The target is a polymerase/histidinol phosphatase N-terminal domain-containing protein from Enterobacteriaceae.

Target sequence: MHKITEESAMYPVDLHMHTVASTHAYSNLHDYIAAAKQKGVRLLAITDHGPDMADAPHHWHFINMRIWPRVVDGVGILRGIEANIKNREGEIDCTGPMLDTLDLIVAGFHEPVFAPQDKDANTEAMIATMASGTVHIISHPGNPKRNSTH

Starting minibinder sequence: MTRYEAIEEKGAELLEKLDDHGGDFTLFIRVEYPDEDDEGIVEVELHVEFPDEGESFVFRRRFRER

None of these binders has been made or tested, so every structure and outcome is computed rather than measured.

## Variant 1: Y4E/L15I

In the binder's first helix, Y4 rests on target L15, H16 and I137 and hydrogen-bonds to H16, while the binder's own L15 meets target R42 and L43. Would you expect Y4E/L15I to loosen the hold of the parent, meaning the best design so far?

Yes, the predicted hold loosens. The binder sits differently, with E4 only grazing target M10 and I15 against target R42, V71, G74 and V75. Losing the aromatic ring may unseat the helix, though this pair cannot separate the two effects. The starting design remains the parent.

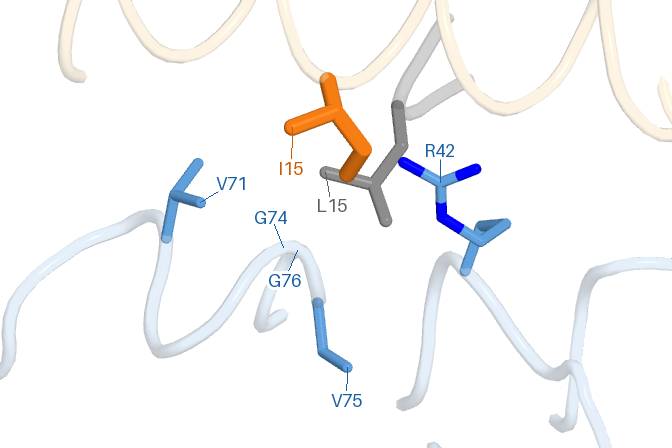
L15I near target R42, V71 and V75, with the old binder laid onto the new pose, the old side chain gray, the new one orange and target residues blue. Throughout, dashed lines are the polar contacts of just the one model drawn; only those that persist from model to model count as bonds in the text.

## Variant 2: F25K

F25, in a binder loop, lies against target R70 and L78, and its backbone hydrogen-bonds to R70. Is F25K a predicted upgrade over the parent?

No, it is a large predicted downgrade, and no reliable pose emerges. Lysine removes a flat, nonpolar surface and brings positive charge toward an arginine, either of which could be costly.

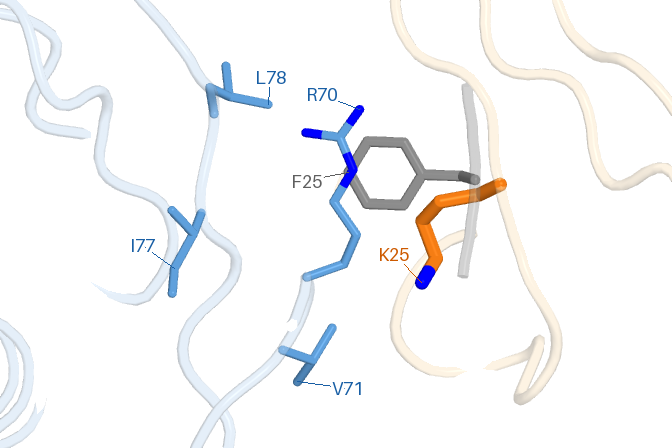
F25K laid onto the parent's pose, with target R70 and L78.

## Variant 3: I7Y/E9Q

In the first helix, binder I7 nestles against target L15 and I137, and binder E9 both touches and hydrogen-bonds to target Y11. Does I7Y/E9Q improve the modelled fit?

No, predicted binding worsens greatly, and the binder cannot be placed with confidence. Tyrosine may be too bulky for the isoleucine's space, and glutamine may be a poorer partner for Y11. Either could be responsible.

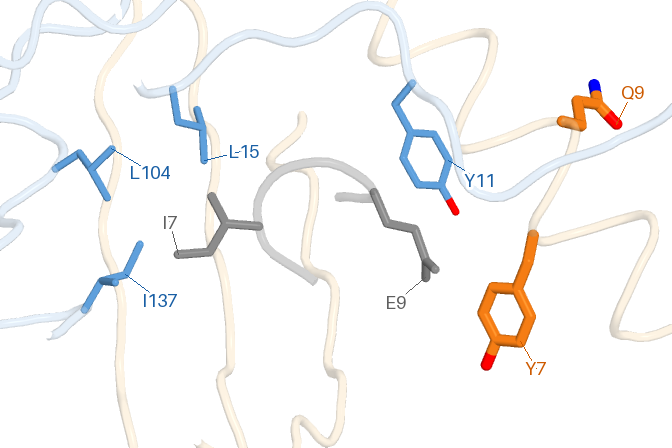
I7Y/E9Q laid onto the parent's pose, with target Y11, L15 and I137.

## Variant 4: E9D

Binder E9 reaches from the helix to lie against target Y11 and hydrogen-bond with it. How is E9D expected to bind compared with the parent?

It is predicted to bind more weakly. D9 only brushes Y11, and the hydrogen bond is gone. Aspartate keeps the charge but is one carbon shorter, which suggests that reach matters here.

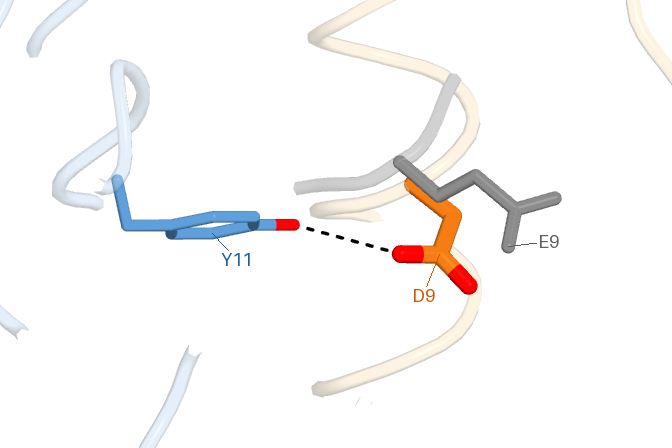
E9D beside target Y11.

## Variant 5: E8D

Binder E8, also in the first helix, leans on target V13 and L15. What is the computed binding verdict on E8D?

It is strongly unfavorable, with no dependable pose. Glutamate can offer its carbon stem to these nonpolar residues, whereas aspartate probably holds its charge too close to them. Aspartate also supports a helix less well.

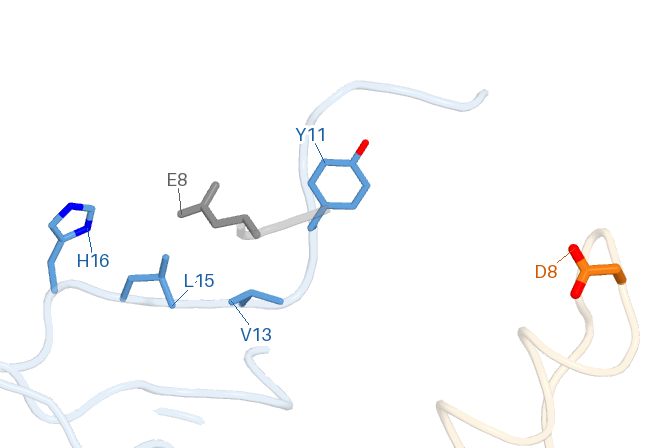
E8D laid onto the parent's pose, with target V13 and L15.

## Variant 6: E8A/G23E

Binder E8 contacts target V13 and L15, while G23, in a binder loop, just skims target R70 and V71. Would you expect E8A/G23E to loosen the hold?

No, the predicted hold tightens, and this variant becomes the parent. A8 sits against target Y11 and V13, and E23 still only skims R70 and V71. Binder Y4 gives up its contact and hydrogen bond with target H16 and bonds to the backbone of target L15 instead.

Small, helix-friendly alanine may suit this nonpolar patch, and E23 may be attracted to R70, although no salt bridge appears. The credit belongs to the pair.

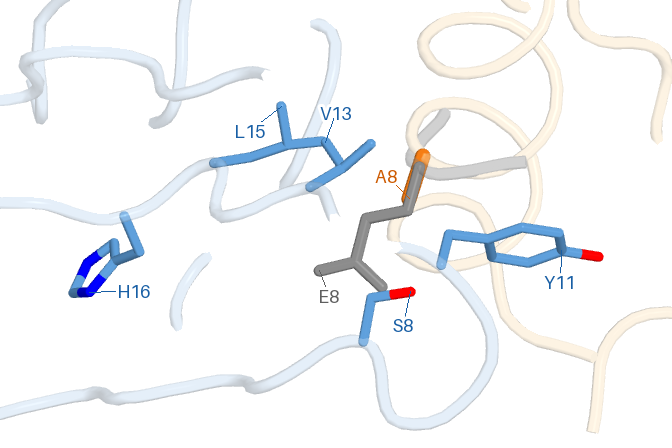
E8A with target Y11, V13, L15 and H16.

## Variant 7: R3Q/L15P

In this parent's first helix, R3 touches target I137 and L15 touches target R42. Is R3Q/L15P a predicted upgrade?

No, it is a predicted downgrade. Q3 still meets I137, and P15 stays against R42 and adds a backbone hydrogen bond to it. The pose shifts, bringing binder I7 onto target H136, binder L14 onto target L43 and binder F25 onto target V71. These gains do not explain the decline. Proline may distort the helix, but R3Q could also contribute.

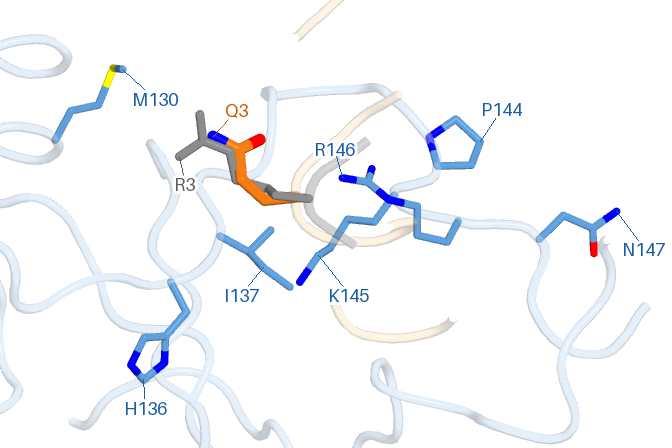
R3Q with target H136 and I137.

## Variant 8: I29L/E39M

I29, on the binder's first strand, presses against target L104 and H136, with a backbone hydrogen bond to H136. Binder E39, in a loop, has no lasting target contact. Does I29L/E39M improve the modelled fit?

No, predicted binding is much worse, and the pose is uncertain. Isoleucine branches next to the backbone and favors strands more than leucine does, so I29L might disturb the H136 bond. An effect of E39M is equally possible.

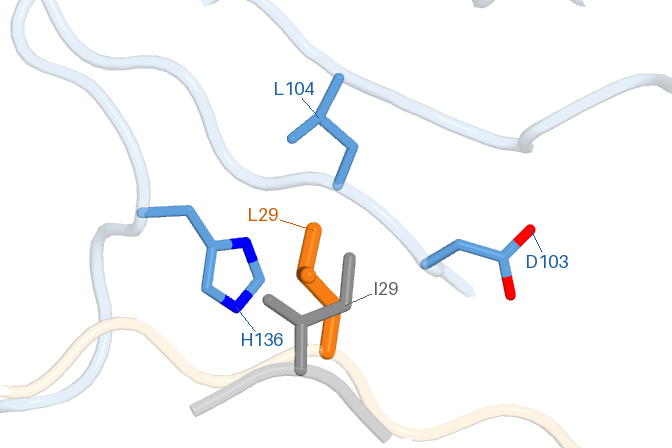
I29L with target D103, L104 and H136.

## Variant 9: A12F

Binder A12, in the first helix, sits against target Y11. How is A12F expected to bind compared with the parent?

It is predicted to bind far more weakly, without a trustworthy pose. Aromatic rings can stack, but where a methyl group already reaches Y11, there is probably no room for another ring.

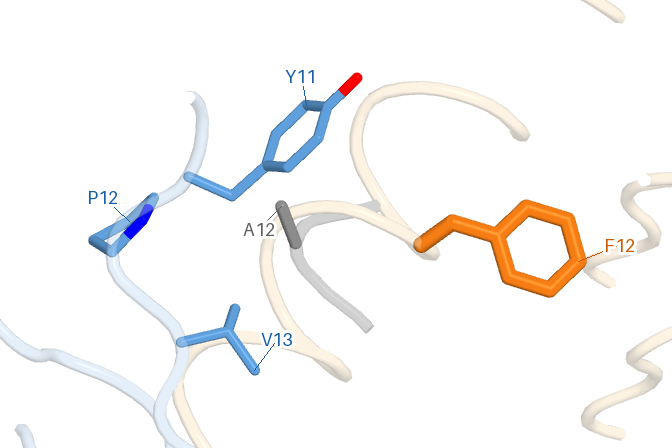
A12F laid onto the parent's pose, with target Y11, P12 and V13.

## Variant 10: E23I/R30T

Binder loop residue E23 lightly touches target R70 and V71, while R30, on the binder's first strand, makes no consistent contact. What is the computed verdict on E23I/R30T?

It is strongly unfavorable, and no convincing pose is found. The old contacts explain little. Branched isoleucine may strain a loop that accepts glycine or glutamate, or R30 may help the binder's own fold.

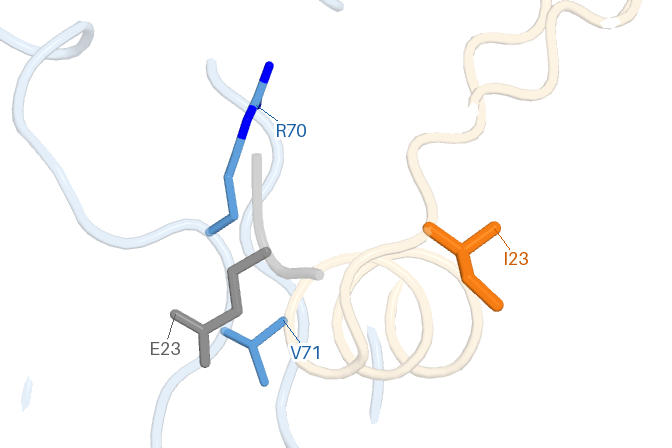
E23I laid onto the parent's pose, with target R70 and V71.

## Variant 11: G11V/F25Y

Binder G11, in the first helix, grazes target V13 and L43. Binder F25 rests on target R70 and bonds to it through the backbone. Would you expect G11V/F25Y to loosen the hold?

Yes, the predicted hold loosens sharply, leaving no reliable pose. Valine adds bulk where the helix passes close to the target, and tyrosine adds a hydroxyl to a site that may prefer a nonpolar ring. Either could account for the loss.

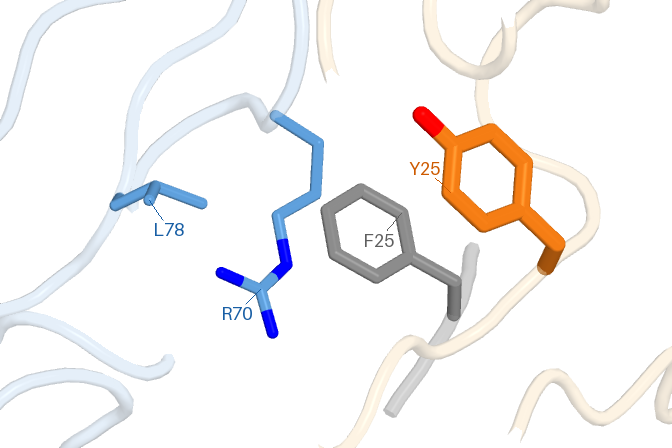
F25Y laid onto the parent's pose, with target R70 and L78.

## Variant 12: I29T/E32A

On the binder's first strand, I29 meets target L104 and H136 and makes a backbone hydrogen bond to H136, while E32 has no stable target partner. Is I29T/E32A a predicted upgrade?

No, it is a steep predicted downgrade, with the binder's placement unresolved. Threonine keeps isoleucine's branching but is smaller and polar, so it may cover L104 poorly. E32A could matter too.

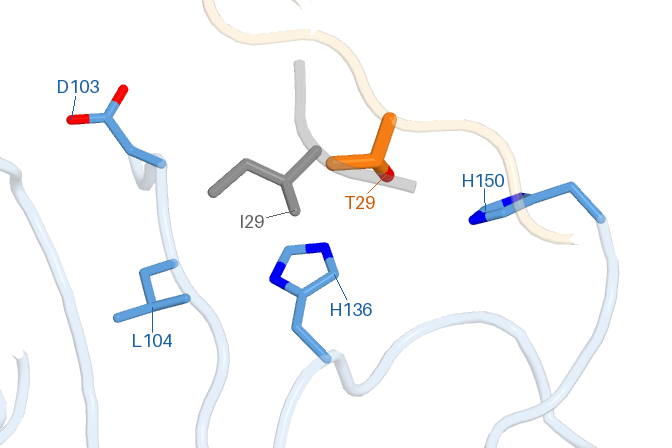
I29T laid onto the parent's pose, with target L104 and H136.

## Variant 13: E39I

Binder loop residue E39 makes no persistent contact with the target. Does E39I improve the modelled fit?

No, predicted binding worsens greatly, and no dependable pose remains. Contacts do not explain this, though the loop may need a polar or charged residue. Since a nonpolar substitution here is damaging alone, the I29L/E39M result cannot be pinned on I29L.

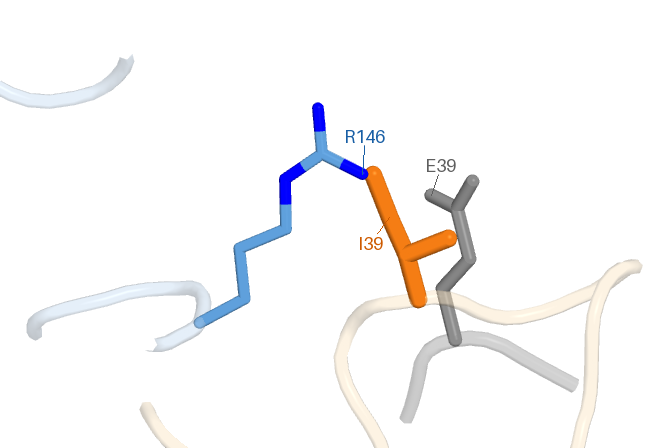
E39I laid onto the parent's pose, with target R146.

## Variant 14: Y33E

Y33, in a binder loop, makes only glancing contact with target M130. How is Y33E expected to bind compared with the parent?

It is predicted to bind about as well, and the parent is kept. E33 finds no regular partner, and binder A8 loses contact with target Y11. The tyrosine apparently contributes little in this parent.

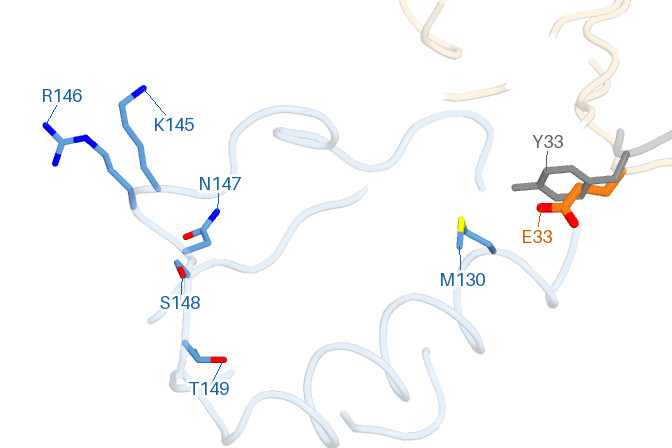
Y33E with target M130, K145 and R146.

## Variant 15: G11D

Binder G11 lies where the first helix passes target V13 and L43, touching them only faintly. What is the computed verdict on G11D?

It is strongly unfavorable, and the binder cannot be reliably positioned. Aspartate brings both bulk and charge toward nonpolar side chains. Together with G11V/F25Y, this suggests that glycine's value lies in taking up so little room.

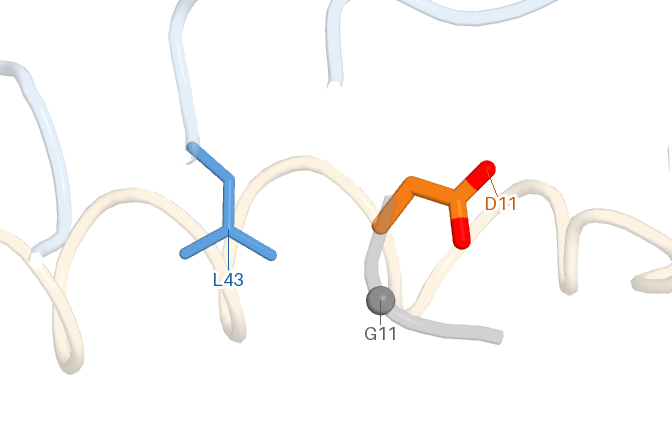
G11D laid onto the parent's pose, with target L43.

## Variant 16: I7L

Binder I7 fits against target L15 and I137 from the first helix. Would you expect I7L to loosen the hold?

Yes, the predicted hold is far looser, with no credible pose. Leucine matches isoleucine in size and nonpolar character but branches farther out. This site probably demands a particular shape, which also fits the I7Y/E9Q result.

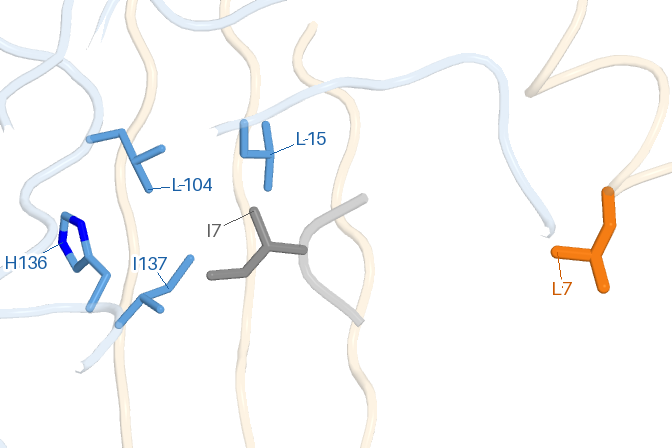
I7L laid onto the parent's pose, with target L15, L104 and I137.

## Variant 17: L15I

Binder L15, in the first helix, lies against target R42. Is L15I a predicted upgrade?

Yes, it is a predicted upgrade and becomes the parent. I15 keeps R42 and adds target P12 and L43, while binder L14 also settles onto L43. Branching near the backbone seems to fill this patch better. That points toward Y4E as the problem in Y4E/L15I, although the parent differed then.

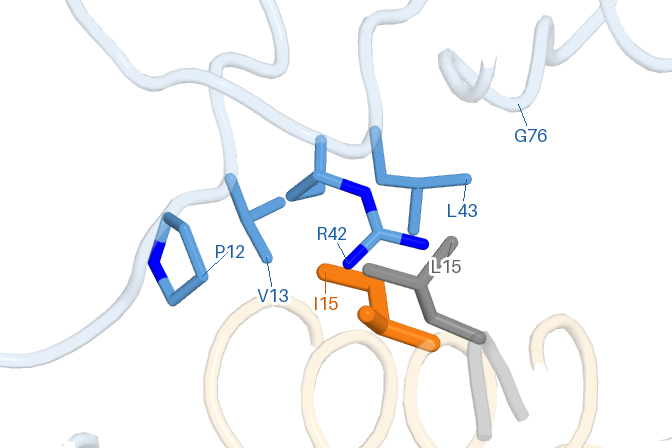
L15I with target P12, R42 and L43.

## Variant 18: A8Y

Binder A8, in the first helix, touches target Y11 and V13. Does A8Y improve the modelled fit?

No, predicted binding is much worse. Y8 contacts target E7, Y11, V13 and L15 and hydrogen-bonds to the backbone of L15. However, binder Y4 loses its own bond to that backbone, and binder E9 loses its bond to target Y11. The large ring appears to make its contacts at its neighbors' expense.

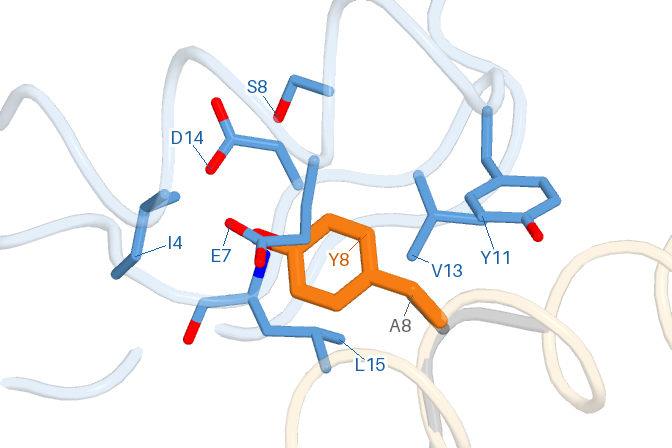
A8Y with target E7, Y11, V13 and L15.

## The overall best design

Variant 17 is the best overall, carrying E8A/L15I/G23E. It is predicted to bind far better than the starting design, with a confidently modelled interface.

Final sequence: MTRYEAIAEKGAELIEKLDDHGEDFTLFIRVEYPDEDDEGIVEVELHVEFPDEGESFVFRRRFRER

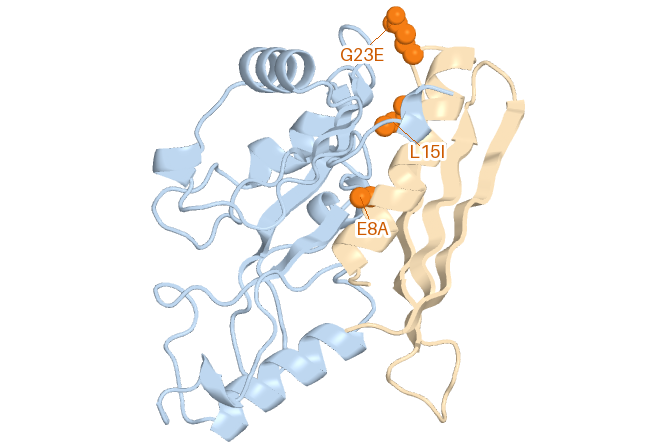
The final complex, with the target pale blue, the binder pale orange and the side chains that differ from the start as orange spheres.

## What this target wants

The predictions favor a closely fitted first helix on the binder. Y4 and I7 cover target L15 and I137, with Y4 bonding to the L15 backbone and position 7 preferring isoleucine to leucine. Small residues suit positions 8, 11 and 12 (alanine, glycine and alanine) near target Y11 and V13, while position 9 benefits from glutamate's reach to Y11. Nonpolar L14 and I15 meet target L43, I15 also covers P12 and R42, and binder D19 forms a salt bridge with R42.

Beyond the helix, the favored binder places nonpolar F25 on target R70 and L78, L27 on L78 and D103, I29 on L104 and H136, and V31 on H136. Backbone hydrogen bonds tie F25 to R70 and I29 to H136. Binder D19, L27 and V31 were never varied, and I29 only in pairs, so their requirements are less certain. Binder Y33 bonds to the target M130 backbone in the final model, though it was replaceable in an earlier parent.

The predictions argue against large rings at binder positions 8 and 12, aspartate at 8, 9 or 11, lysine at 25 and, more tentatively, proline at 15. They also favor keeping E39, even though it has no steady contact with the target.